User: How does a nanobody grip a site where charged side chains, a few greasy ones and polar backbone lie side by side? The target is an AsnC/Lrp transcription regulator's ligand binding domain-containing protein.

Target sequence: MRKVWAYVFVTTREPQKVARSIRKIRGVVKADALFGTPDLIALVEGSDIANMDAVIDKISLVPKVQGTDSKVARWIQ

Starting nanobody: EVQLVESGGGLVQPGGSLTLSCAASGFTASGHPAAWYRQAPGKKRELVAGITSDGYTNYMDSVKGRFTISRDNAKNSVYLQMNSLRAEDTAVYYCARLTRSRGGRRDHPHWGQGTLVTVSS

Predicted complex (target, then binder):
């Protein structure tokens, strides 16, 4: 079964704390605080688009998240 | 157009309970995450509790075990049961629905006037 991925850019005033919280969500492969804007990036995987969207929704509900902007990755060889 | 109306606030003593309600109108919101935020005097608005369309819930640490978020999709409503209330829970409570804009952004697009909860002896 082929997985789908998205890069989720997160706006927060507390990127280190939020990254630790985001990493606990099932489906988040990694999360890193960034220098500059946006404040944080997460790599999200799902079994299909609907499952991936559910993971993104959970990121949106992490305390101190002000907003998210997701980009679904294309599978290109 | 989405409108969100919060209700159920009031004055309550420490240890008391309140149930907040948030009714959505203007379209069906059942496929979107919902959340309660609060803003205390002199503080920034903060997430209190959220619920996804598939039932995943999240709470800020200070309310976990005391507050329960739930939703009733047939009524387009979201609820916050608040038990064991403390003075620090005093704030204006706002509900939000997190809708997807073009380009995949999720912001907090709508806030009502909120409902005041005062916890005082």

Expert: It has to cover nonpolar surface while finding partners for the polar groups it buries, here across a helix and a neighbouring strand. All structures and binding outcomes discussed are computed predictions, not laboratory measurements. Numbering runs sequentially along each chain, without an antibody scheme.

User: What does P33T do in CDR1?

Expert: The binder's Pro33 rests against Asp57 and Leu61 on the target helix. The edit is predicted to boost binding and is kept. Thr33 still touches target Leu61 and hydrogen-bonds to Asp57, which may help here, though contacts elsewhere also shift.

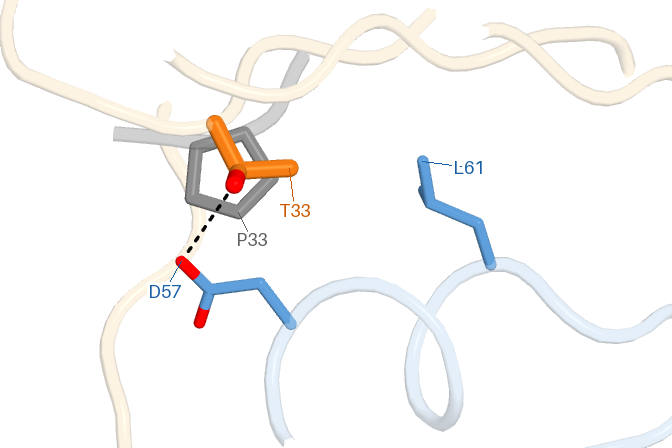
P33T beside target Asp57 and Leu61, with the old side chain gray, the new one orange and target residues blue. Throughout, dashed lines are the polar contacts of just the one model drawn; the text goes by what most predictions agree on, which may be fewer bonds.

User: What about R105G with P109R in CDR3?

Expert: Binder Arg105 grazes target Asp69, and binder Pro109 has no steady contact. Predicted binding is stronger, so both edits carry forward. Gly105 forms a backbone-to-backbone hydrogen bond with target Ser70, Arg109 bonds to target Gln66's backbone, and binder Asp107 pairs backbones with target Thr68. The loop seems to settle along the strand, but neither edit can take sole credit.

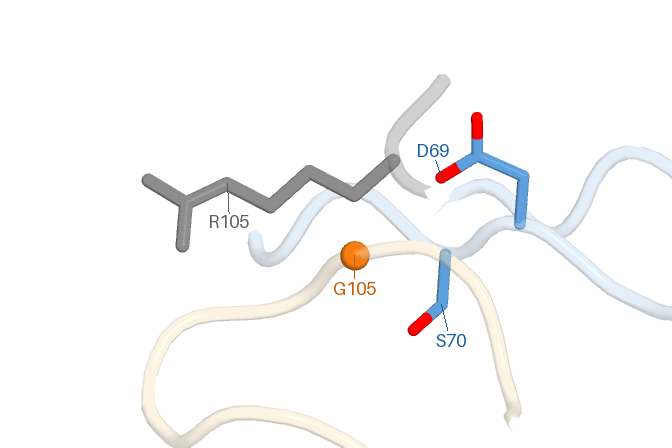
R105G near target Asp69 and Ser70, with the old binder overlaid on the new pose.

User: And G105I?

Expert: Binder Gly105 holds that backbone bond to target Ser70. With isoleucine, predicted binding is far weaker, so glycine stays. Ile105 only brushes target Asp69 and Ser70; its branched bulk probably hinders the backbone's approach.

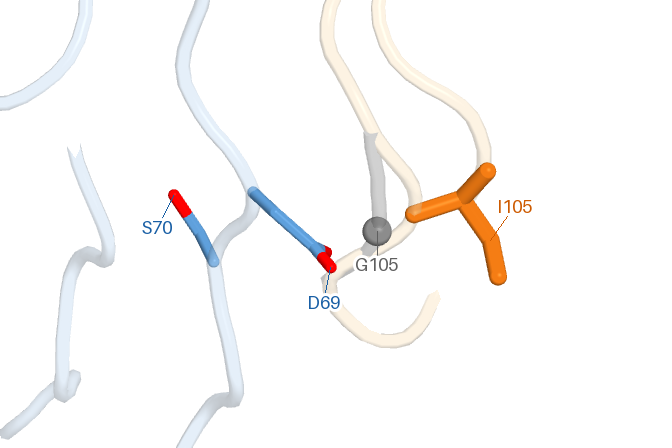
G105I beside target Asp69 and Ser70.

User: What happens with the reversal T33P?

Expert: Binder Thr33 bonds to target Asp57 and touches Leu61. Predicted binding is essentially unchanged, and threonine remains. Proline lies against both target residues, and new contacts elsewhere may offset the missing bond. Threonine's earlier advantage appears to depend on context.

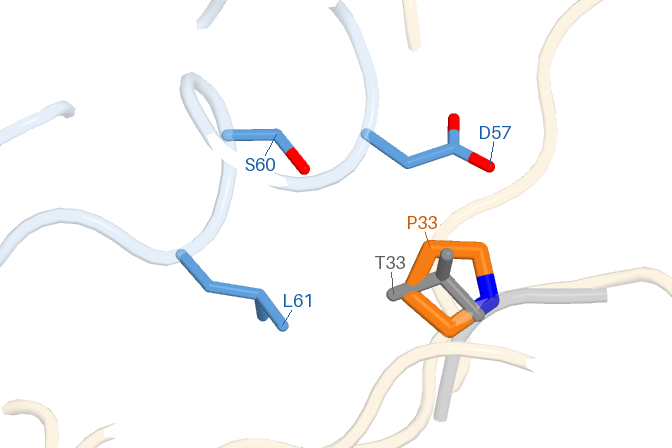
T33P with target Asp57, Ser60 and Leu61.

User: How about A35Y in CDR1?

Expert: Binder Ala35 scarcely reaches target Leu61. Tyrosine is predicted to diminish binding sharply and is dropped. It contacts target Ser60 and Leu61 and bonds to Ser60's backbone. These gains don't explain the loss, though crowding is possible.

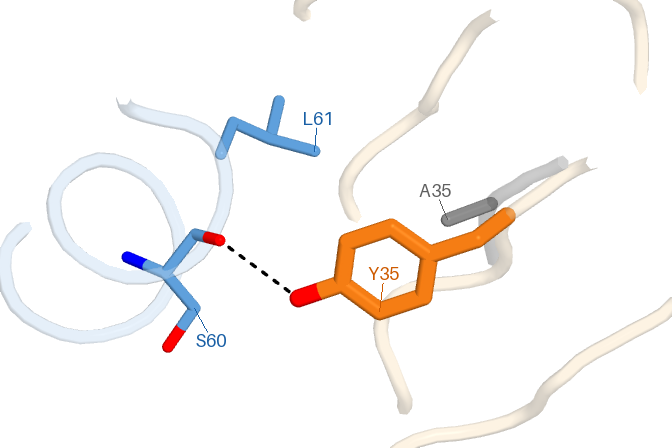
A35Y beside target Ser60 and Leu61.

User: And G104T in CDR3?

Expert: Binder Gly104 lightly touches target Ser70 and Val72. Predicted binding holds level, and glycine stays. Thr104 adds a hydrogen bond to target Ser70's backbone, perhaps only repaying the cost of displacing water.

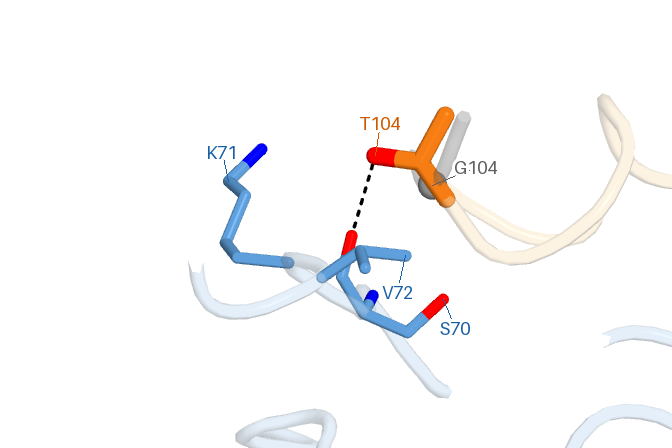
G104T with target Ser70, Lys71 and Val72.

User: What does R109Y do?

Expert: Binder Arg109 bonds to target Gln66's backbone. This variant's predicted binding roughly matches the best design so far, which keeps arginine. Tyr109 skims target Ser60, Gln66 and Gly67. New links, from binder Asp54 to target Lys58 and binder Asp107 to target Ser60, may compensate for lost ones.

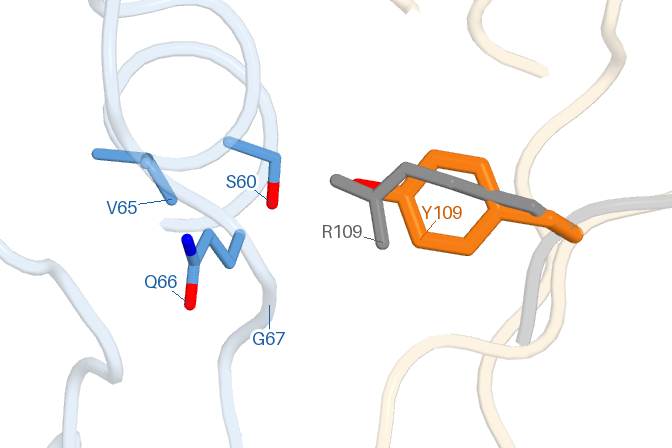
R109Y among target Ser60, Val65, Gln66 and Gly67.

User: What about N58I in CDR2?

Expert: Binder Asn58 hydrogen-bonds to target Leu61's backbone. Predicted binding is reduced, so asparagine stays. Isoleucine leans on that leucine, but its side chain cannot hydrogen-bond, and nonpolar contact seems a poor substitute.

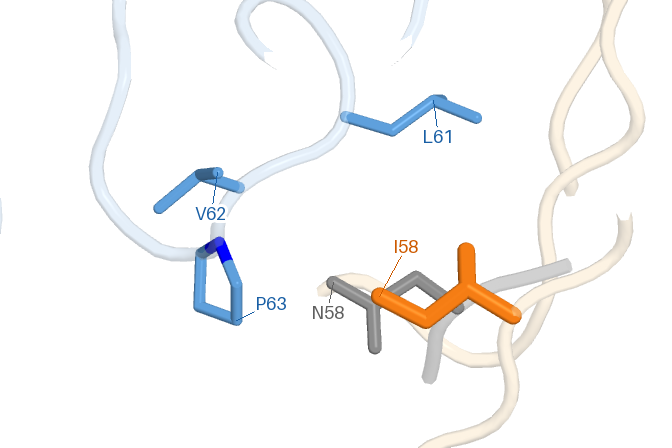
N58I beside target Leu61, Val62 and Pro63.

User: And N58L?

Expert: This replaces the same bonded asparagine. Predicted binding is much weaker, and the edit is discarded. Binder Leu58 hardly meets target Leu61, apparently giving up the bond without even isoleucine's packing.

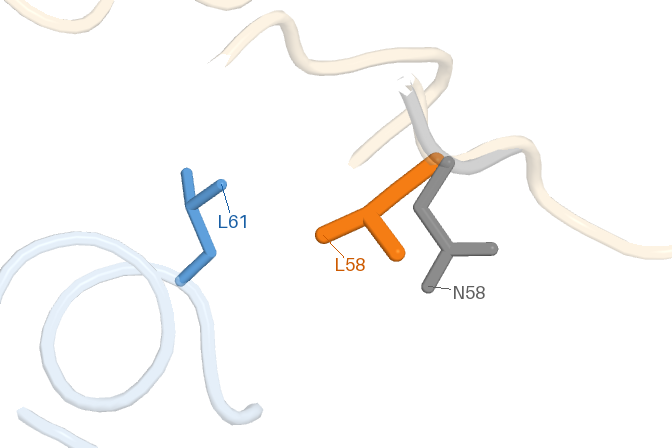
N58L near target Leu61, with the old binder overlaid on the new pose.

User: How does D107L fare in CDR3?

Expert: Binder Asp107 sits against target Gly67 and Thr68, bonding to the latter through both backbone and side chain. Predicted binding is improved, making this the best design so far. Leu107 preserves the backbone pairing and nestles against target Ser60 and Thr68, while binder Arg109 gains a bond to target Val65's backbone. Leucine probably fills the space between helix and strand without the cost of burying a charge.

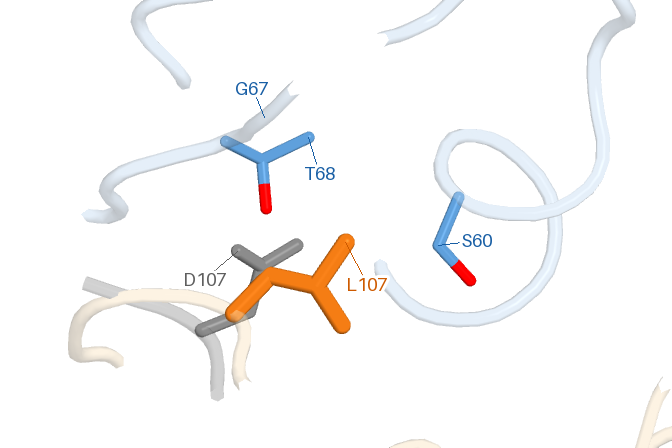
D107L with target Ser60, Gly67 and Thr68.

User: What about N58H?

Expert: Binder Asn58 still bonds to target Leu61's backbone. Histidine is predicted to diminish binding and is not kept. Its ring contacts target Leu61 and Pro63 without making the bond, suggesting that asparagine's geometry matters as well as its polarity.

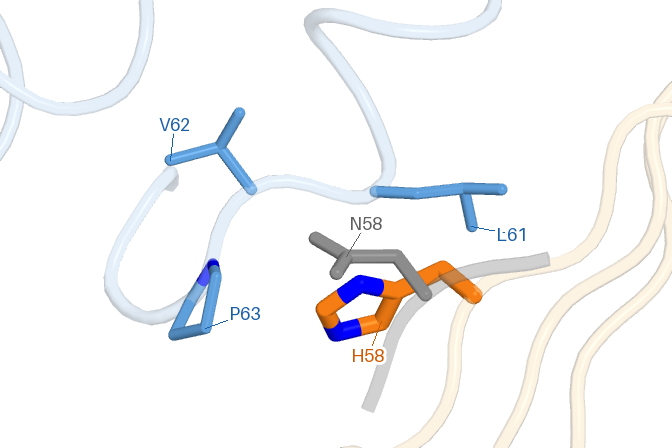
N58H beside target Leu61, Val62 and Pro63.

User: And G50T in CDR2 together with R102Y in CDR3?

Expert: Binder Gly50 just reaches target Leu61, while binder Arg102 brushes target Ile49, Ala50 and Asp53. Predicted binding is greatly reduced, and neither edit is kept. The variant cannot be placed reliably on the target, so no contacts show which edit is responsible.

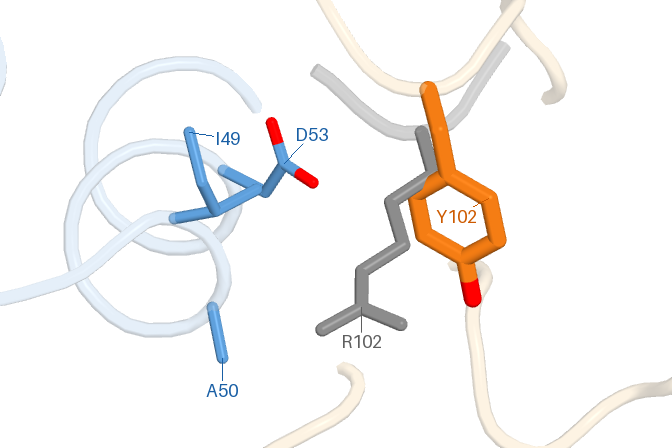
R102Y with target Ile49, Ala50 and Asp53.

User: What does R109L do?

Expert: Binder Arg109 now bonds to the backbones of target Val65 and Gln66. Leucine leaves predicted binding weaker, so arginine remains. Leu109 finds no stable partner. The lost bonds probably matter here, although tyrosine is tolerated in the earlier design, where other contacts rearrange.

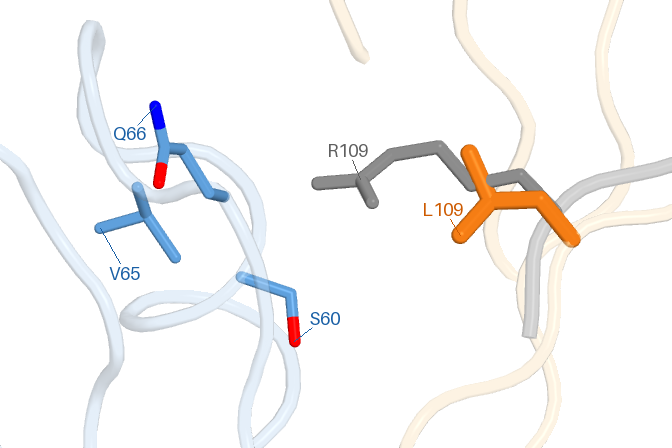
R109L near target Ser60, Val65 and Gln66.

User: How about G50W?

Expert: Binder Gly50 has only glancing contact with target Leu61. Predicted binding is far weaker, and glycine stays. Trp50 presses on target Lys58 and Leu61, the nanobody shifts, and binder Thr33 and Thr52 lose packing against the helix. The large ring likely has too little room.

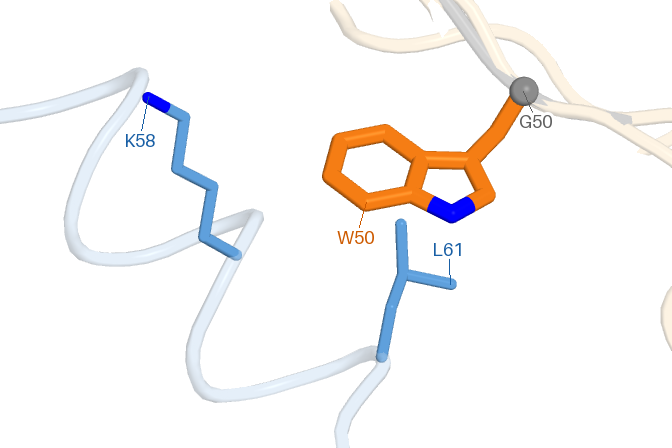
G50W near target Lys58 and Leu61, with the old binder overlaid on the new pose.

User: And G50T with R106D?

Expert: Binder Gly50 grazes target Leu61, and Arg106 in CDR3 forms a salt bridge with target Asp69. The pair is predicted to diminish binding severely and is dropped. No trustworthy pose emerges. Aspartate could repel target Asp69, and threonine could crowd the helix. Both variants containing G50T fare badly, but neither isolates it.

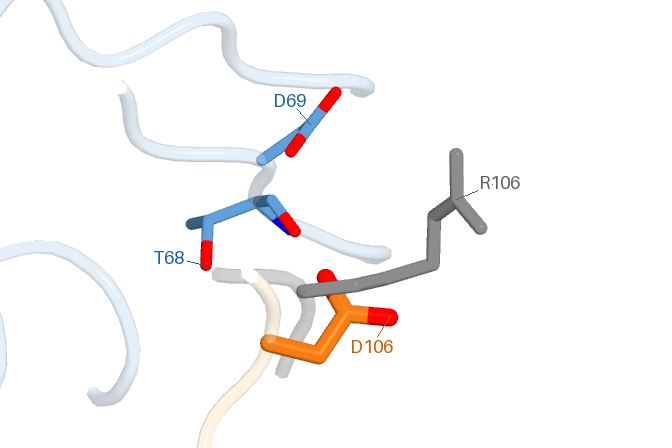
R106D beside target Thr68 and Asp69.

User: What about R102G?

Expert: Binder Arg102 only skims target Ile49, Ala50 and Asp53. Predicted binding is about the same, and arginine is retained. Gly102 makes no lasting contact, suggesting that the arginine side chain contributes little.

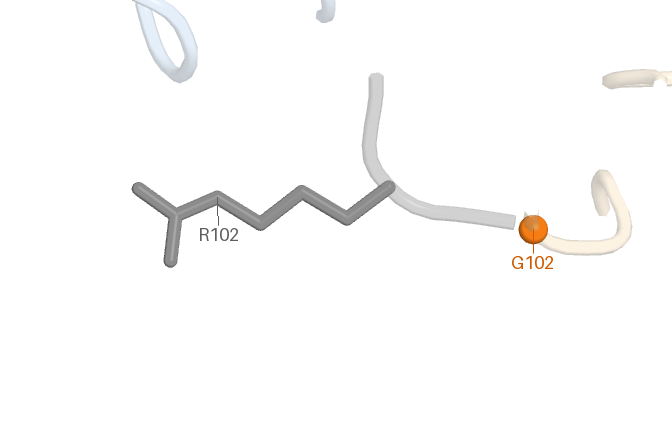
R102G with the old binder overlaid on the new pose and no target residue close enough to draw.

User: Which design comes out best overall?

Expert: The one carrying P33T, R105G, D107L and P109R. Its predicted binding is far stronger than the starting nanobody's, and its interface is modelled with confidence.

Final sequence: EVQLVESGGGLVQPGGSLTLSCAASGFTASGHTAAWYRQAPGKKRELVAGITSDGYTNYMDSVKGRFTISRDNAKNSVYLQMNSLRAEDTAVYYCARLTRSRGGGRLHRHWGQGTLVTVSS

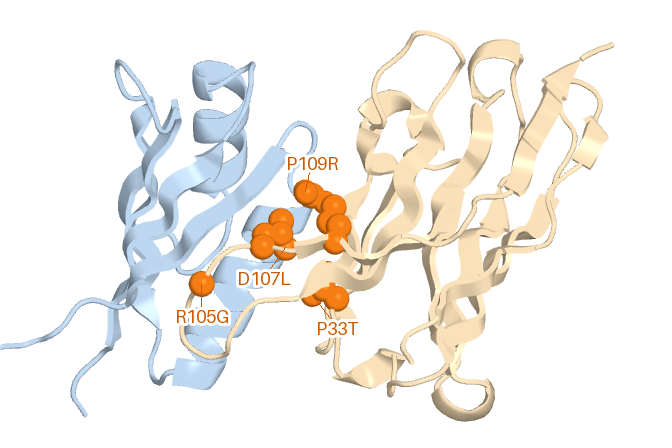
The whole final complex, with the target pale blue, the binder pale orange and side chains that differ from the start as orange spheres.

User: So what does this target want from a binder?

Expert: The predictions favor a CDR3 that pairs with the target strand's backbone: tiny Gly105 opposite target Ser70, nonpolar Leu107 against target Thr68, and Arg109 donating hydrogen bonds to target Val65 and Gln66. Positive side chains meet the acidic ones, binder Arg100 with target Asp53 and Asp57, and binder Arg106 with target Asp69, though neither arginine is edited alone.

On the helix, they favor a close fit around target Leu61. Binder Thr33 and framework Leu47 rest against it, with proline also acceptable at 33, while the amide of binder Asn58 bonds to its backbone. Binder positions 102 and 104 tolerate glycine and threonine, respectively.

The predictions disfavor bulk at binder positions 35, 50 and 105, and trading the hydrogen bonds at 58 or 109 for aliphatic side chains. Added contact alone does not ensure stronger predicted binding.